Interviewer: How does a small protein cover a greasy patch on its partner while accommodating the charged and polar groups around it? That is the problem at this site on a RiboL-PSP-HEPN domain-containing protein from Pseudomonas.

The target, possibly a single domain, is: MNSIDQDLADIRRLTRIALPASHTYLYRLGVALYCFASISSFMAEVICYMDPRQNRTDLETKMGGQLLSIFNQAVAGIEHSAPEAFTAGQETSQLFTSLNDERSDIIHAYPITDKTDNQILHRRKDKAQKYFEVTDEFLNNFIARLHQVNDGLYRIRSILRPL

The starting minibinder is: DEFFDDGDEFFYYLRHDAKSAEEAYERLLRYREENPDDDDDFLEGLLMIFVVAYEEGNEELLRELARAFIEEKRRLS

Modelled complex:
Amino acid sequence: MNSIDQDLADIRRLTRIALPASHTYLYRLGVALYCFASISSFMAEVICYMDPRQNRTDLETKMGGQLLSIFNQAVAGIEHSAPEAFTAGQETSQLFTSLNDERSDIIHAYPITDKTDNQILHRRKDKAQKYFEVTDEFLNNFIARLHQVNDGLYRIRSILRPL
Amino acid sequence: DEFFDDGDEFFYYLRHDAKSAEEAYERLLRYREENPDDDDDFLEGLLMIFVVAYEEGNEELLRELARAFIEEKRRLS
Repeated sequence: MNSIDQDLADIRRLTRIALPASHTYLYRLGVALYCFASISSFMAEVICYMDPRQNRTDLETKMGGQLLSIFNQAVAGIEHSAPEAFTAGQETSQLFTSLNDERSDIIHAYPITDKTDNQILHRRKDKAQKYFEVTDEFLNNFIARLHQVNDGLYRIRSILRPL
Repeated sequence: DEFFDDGDEFFYYLRHDAKSAEEAYERLLRYREENPDDDDDFLEGLLMIFVVAYEEGNEELLRELARAFIEEKRRLS
């Protein structure tokens, strides 16, 4: 550790100021949120195939919880007409529900210095007072589950999109 | 629709219309001025713009975005 690194460590210890995370960590965090936004936009498109009365541009301005509610109503509406798409929609809804909750928790997390002197976000306790760190491993899993939502949305579209 | 979720409109812009990370940051700052209570969308916007700046190789903007993110987190602490 050079003298500049030691000075920074001392400042952190004395002031308790959270310093910026590495650019690689912020990039991965941003990718996770960017992918969530992209999947939400695709969900808006797929809702329109299930419920043609919806306006896609309006749906793309909805918050995640509002969009999910509309998605669930649309999925319920196709149970008899498209049972395979209905099943895919229910599975997709369960994944998206947990991801939407985790997105909110990521935004409300605060930076900490981990035991290797890296800046990462720490998730606030929920009602059960659970803690976790927003690690690279967590973010990779979050992105992987977004891909599963994406696959579910593609399955619904492949069944319902007229050609 | 008169009830815009303002952050979601910015994310639509970023996904479809933004020409650069610098343009997007300028618009995010105007969004923040118009929506001073919407901390969550501002923080998310900073991180999403960070992705674009990183891919552009814009190191000066990356440092500014990281600085802004930490300052906002400190203000909210």

Designer: Every structure and effect here is predicted, and none comes from measurement. The binder lays its third helix across a mostly helical target surface, with its first and fourth helices adding contacts. Each candidate is made from the working design, the best so far, and compared with it.

Interviewer: True or false: Arg15Lys is predicted to outperform the starting design.

Designer: False, the two roughly tie, so arginine stays. In binder helix 1, Arg15 rests against target Ala37, whereas lysine only grazes target Tyr34. The binder shifts, its Phe11 gaining contacts while its Asp8, Tyr12 and Ile70 lose some. Those gains and losses may cancel.

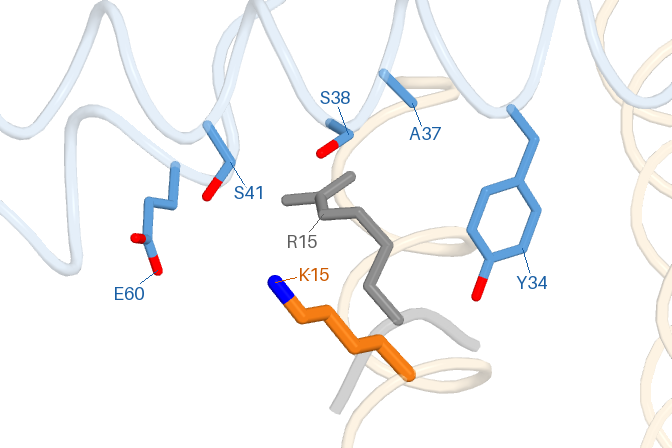
Arg15Lys near target Tyr34 and Ala37, with the old side chain gray, the new one orange and target residues blue. Dashes in these pictures mark polar contacts in a single prediction; the text counts only contacts that most of the models share.

Interviewer: Does Arg15Gln with Leu47Asp weaken or strengthen the grip?

Designer: It greatly weakens the predicted grip. No reliable binding arrangement emerges, so the new contacts are unknown. Leu47, in binder helix 3, lies against target Leu29 and Leu33, and burying a charge there is probably costly. Glutamine's share cannot be separated out.

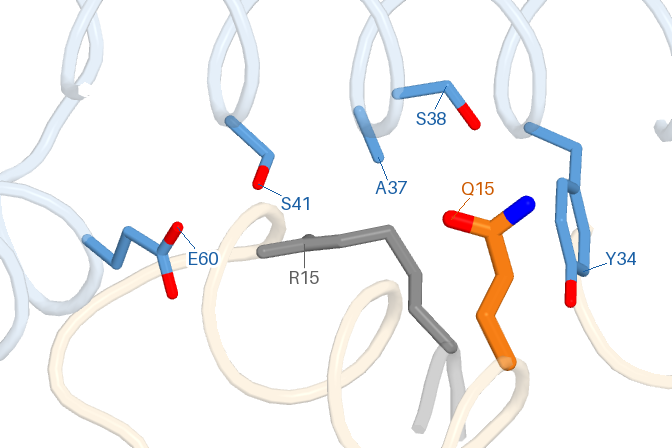
Arg15Gln laid onto the working design's pose, near target Tyr34, Ala37 and Glu60.

Interviewer: Pick the word for binding with Ile70Phe: stronger or weaker?

Designer: Stronger, by prediction, and this becomes the working design. In binder helix 4, isoleucine touches target Leu19, Pro20 and Pro111. Phenylalanine keeps Pro111 and reaches Leu26 and Gln119 instead. The larger ring plausibly fills this mostly nonpolar spot better, although the binder moves and loses some helix 1 contacts.

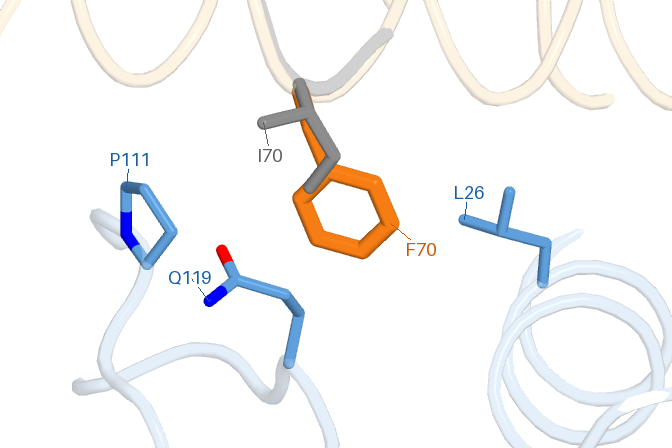
Ile70Phe near target Leu26, Pro111 and Gln119, with the old binder laid onto the new pose.

Interviewer: Describe the expected effect of Asp40Ala with Phe50Gly.

Designer: Decline, a steep one, with no dependable model of the complex. Both sit in binder helix 3. Asp40 hydrogen-bonds to target His108, and Phe50 covers target His23, Leu26 and Tyr27. Alanine cannot make that bond, while glycine removes the ring and tends to loosen helices. Either change could be responsible.

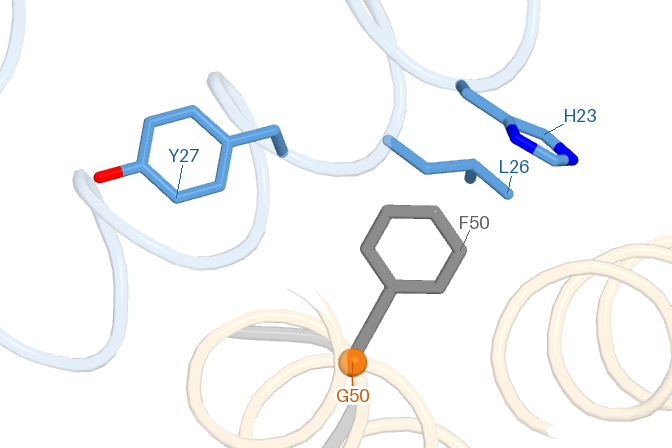
Phe50Gly laid onto the working design's pose, beside target His23, Leu26 and Tyr27.

Interviewer: True or false: Phe50Leu alone would beat the working design.

Designer: False, it is predicted to do far worse. Leucine still meets target Leu26 and Tyr27 but misses His23. The binder shifts, and its Met48 leaves target Leu33. Being hydrophobic is apparently not enough here, and the ring's breadth seems to matter.

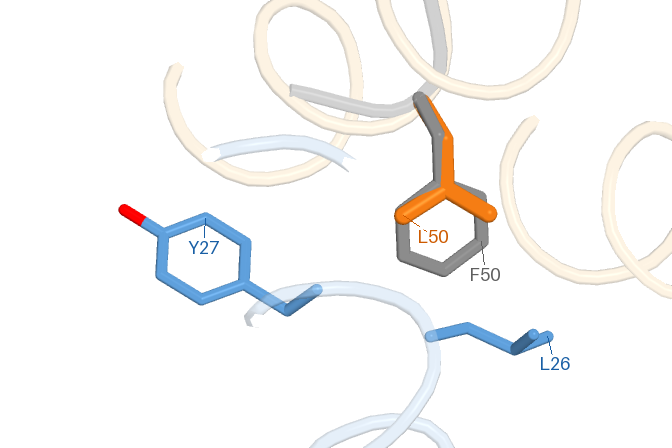
Phe50Leu beside target Leu26 and Tyr27, with the old binder laid onto the new pose.

Interviewer: Would Leu76Lys loosen or tighten the hold?

Designer: Loosen it, according to the prediction. Neither residue at this helix 4 position makes lasting contact with the target, so direct contacts don't explain the result. The binder does move, again separating its Met48 from target Leu33.

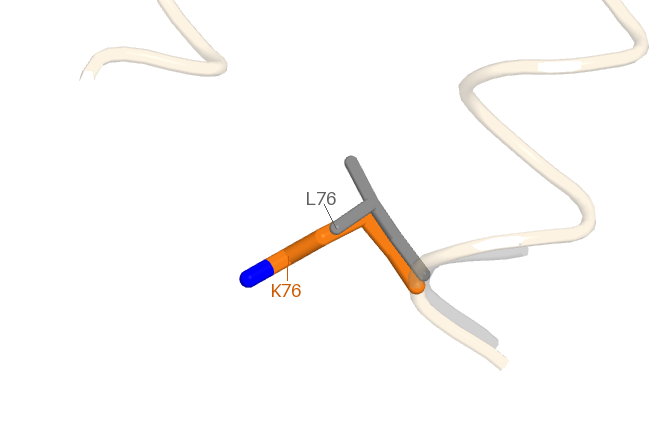
Leu76Lys with the old binder laid onto the new pose and no target residue near enough to draw.

Interviewer: Stronger or weaker with Tyr54Trp?

Designer: Weaker, as modelled. Tyr54, in binder helix 3, leans on target Leu19 and Tyr27. Tryptophan keeps both and adds His23 and Thr24, so touching more of the target is no guarantee of a gain. Perhaps the bulkier ring fits less comfortably.

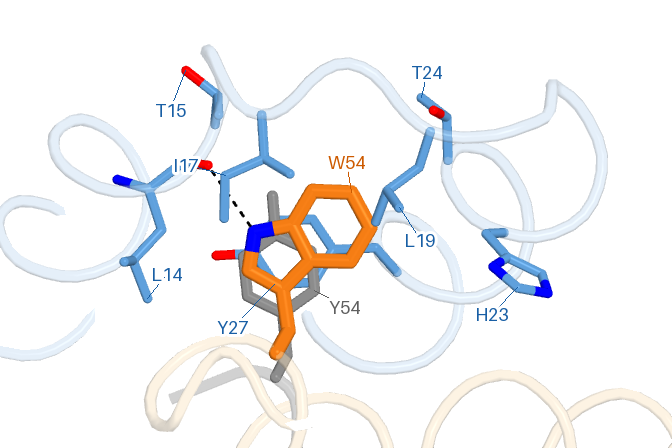
Tyr54Trp among target Leu19, His23, Thr24 and Tyr27.

Interviewer: What verdict describes the prediction for Glu2Arg with Phe70Ile?

Designer: Decline, and a large one. Binder Glu2, in a loop, touches target His108, while arginine finds no steady partner. The binder shifts, and its Ile70 keeps target Pro111 but trades Leu26 and Gln119 for Ala21. Given the earlier gain from phenylalanine, its removal probably hurts, though arginine may contribute.

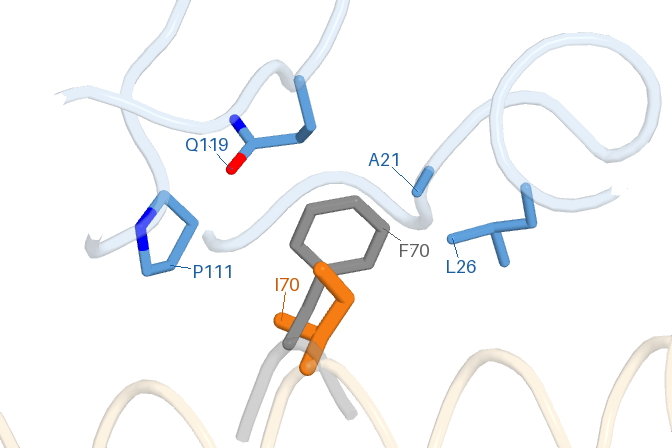
Phe70Ile near target Ala21, Leu26, Pro111 and Gln119.

Interviewer: True or false: Val51Asp would outperform the working design.

Designer: False, its predicted binding is far poorer, and it finds no convincing placement. Val51, in binder helix 3, nestles against target Tyr27, Gly30 and Val31. Glycine leaves room for a close approach, and an aspartate there would probably shed its water with no positive partner to compensate.

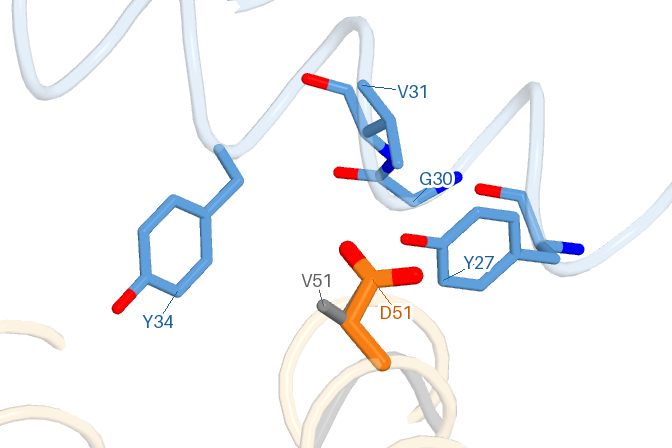
Val51Asp laid onto the working design's pose, facing target Tyr27, Gly30, Val31 and Tyr34.

Interviewer: Does Tyr54Phe weaken or strengthen the grip?

Designer: It weakens the computed grip. Without the hydroxyl, the ring keeps target Tyr27 but loses Leu19, and binder Met48 loses target Leu33. Since tryptophan also falls short, tyrosine's particular reach and polar tip may suit this spot.

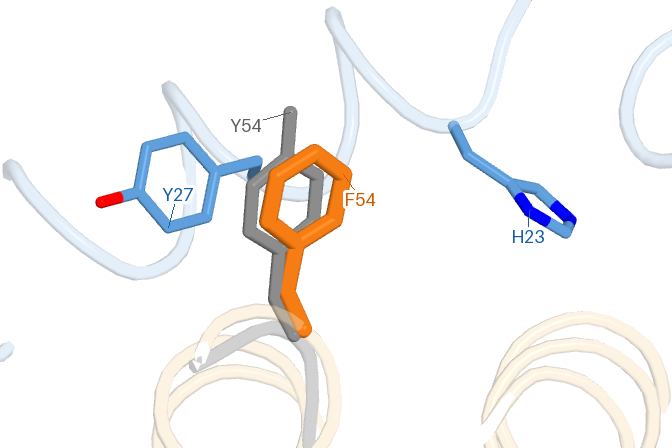
Tyr54Phe near target His23 and Tyr27, with the old binder laid onto the new pose.

Interviewer: Which word fits binding with Glu59Asp, stronger or weaker?

Designer: Neither; the predictions are about equal, and glutamate stays. Glu59, in binder helix 4, has no stable target contact, and aspartate merely brushes target Arg16. Keeping the same charge at the fringe presumably alters little.

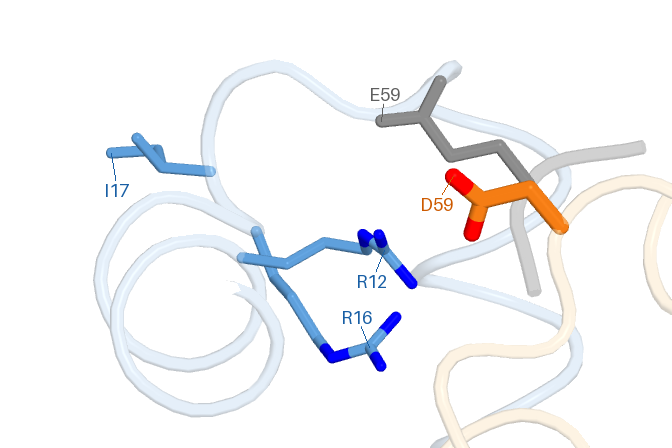
Glu59Asp near target Arg12, Arg16 and Ile17.

Interviewer: Give me the expected consequence of Asp8Gln.

Designer: Improvement, and it joins Phe70 in the working design. Asp8, in binder helix 1, only skims target Ala37, Ser40 and Glu60. Glutamine settles against Ala37 and hydrogen-bonds to its backbone. The longer, neutral amide can donate a hydrogen bond, and removing a negative charge near Glu60 may also help.

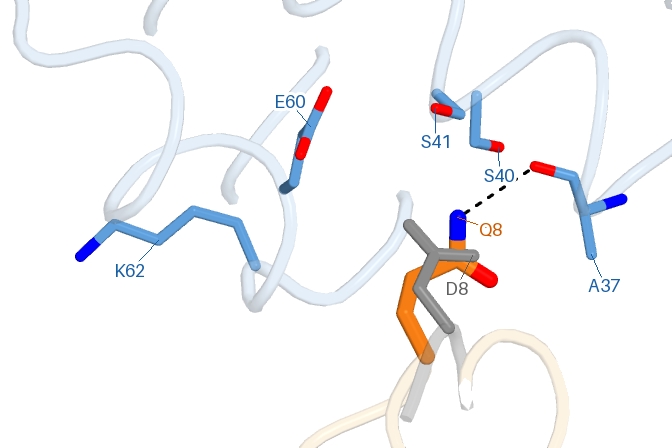
Asp8Gln near target Ala37, Ser40 and Glu60.

Interviewer: True or false: Asp6Thr with Tyr12Leu would beat that design.

Designer: True, by prediction, and both are carried forward. Binder Asp6, in a loop, makes only glancing contact with target Thr61, Lys62 and Met63, whereas threonine hydrogen-bonds to the Thr61 backbone. In helix 1, Leu12 gives up tyrosine's hydrogen bonds to target Ser41 and the Glu60 backbone but still touches Glu60. Binder Gln8 and Glu9 also gain contact with Thr61. A closer fit there may outweigh the lost bonds, but neither change can take sole credit.

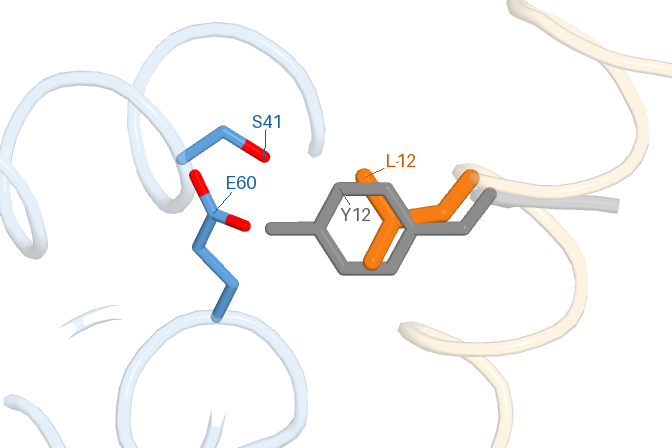
Tyr12Leu beside target Ser41 and Glu60.

Interviewer: Would Glu2Pro with Leu62Met tighten or loosen the hold?

Designer: The modelled hold loosens. Binder position 2 now has no steady target contact with either residue, and position 62, in helix 4, just grazes target His23 either way. Elsewhere, binder Gln8 loses its bond to target Ala37 and its contact with Thr61. The effect looks indirect and cannot be assigned to either change.

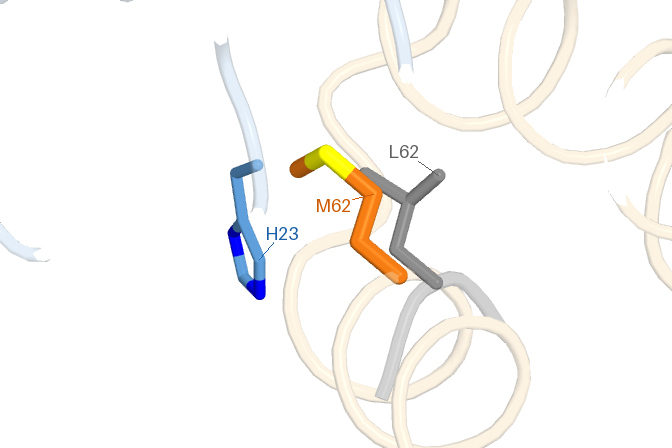
Leu62Met near target His23.

Interviewer: Choose for Glu44Lys: stronger or weaker?

Designer: Weaker, in the prediction. Glu44, in binder helix 3, forms a salt bridge with target Arg103 and lies against Leu33 and Ile107. Lysine keeps Ile107 but puts a positive charge beside the arginine. Repulsion probably outweighs the new contacts of binder Arg63 with target His23 and binder Ser77 with target Tyr110.

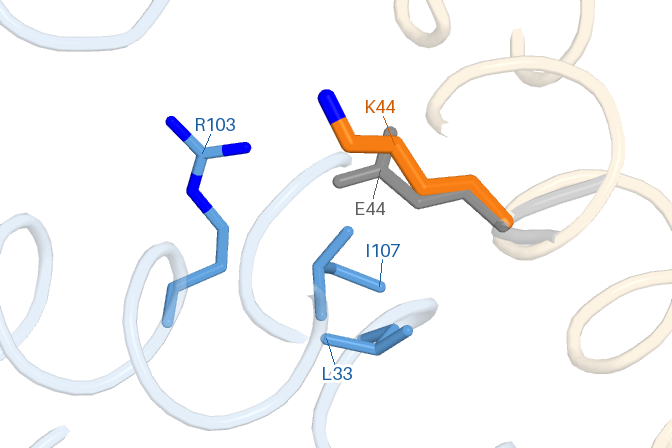
Glu44Lys near target Leu33, Arg103 and Ile107.

Interviewer: And a verdict on the computed effect of Leu47Phe with Tyr54Leu?

Designer: Decline, a severe one, leaving no trustworthy pose. Phenylalanine may crowd target Leu29 and Leu33, where binder Leu47 fits. Leucine at 54 may be too short to span target Leu14, Leu19 and Tyr27 as tyrosine now does. The two effects cannot be disentangled.

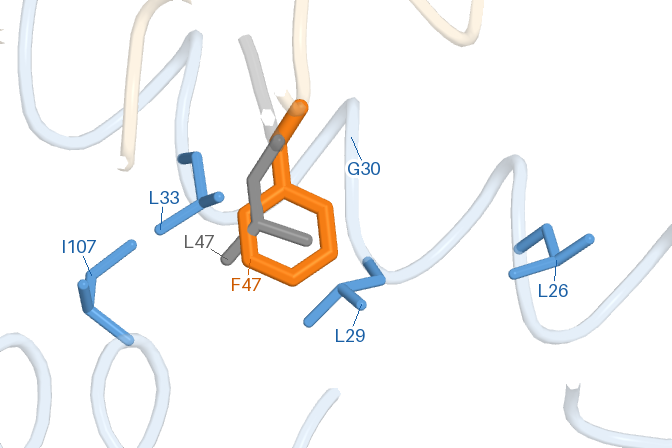
Leu47Phe laid onto the working design's pose, near target Leu29, Gly30 and Leu33.

Interviewer: Which design comes out best overall?

Designer: The one carrying Asp6Thr, Asp8Gln, Tyr12Leu and Ile70Phe. It is predicted to bind far better than the start, with a confidently modelled interface.

Its sequence is: DEFFDTGQEFFLYLRHDAKSAEEAYERLLRYREENPDDDDDFLEGLLMIFVVAYEEGNEELLRELARAFFEEKRRLS

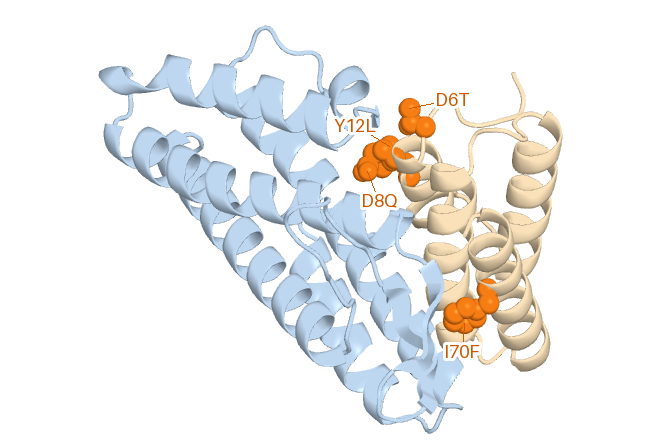
The final complex, with the target pale blue, the binder pale orange and the side chains that differ from the start as orange spheres.

Interviewer: So what does this target want from a binder?

Designer: The predictions favor a closely fitted nonpolar face on binder helix 3: Leu47 against target Leu29 and Leu33, compact Val51 over Gly30, the Phe50 ring across His23, Leu26 and Tyr27, and tyrosine at 54. On helix 4, they prefer phenylalanine to isoleucine at 70, against target Leu26 and Pro111.

Around that core, they favor matched polar groups. Binder Glu44 pairs with target Arg103, and neutral Gln8 bonds to the backbone of target Ala37. Binder Thr6, favored together with Leu12, bonds to the backbone of target Thr61. Binder Asp40 bonds to target His108, and binder Lys73 to the backbone of target Ile107 and Ala109, though no candidate isolates either.

They argue against charge in the nonpolar core, a positive residue facing target Arg103, and shrinking binder Phe50 or replacing Tyr54, even with another aromatic. Positions away from the interface also need care, since changes there can lower predicted binding too.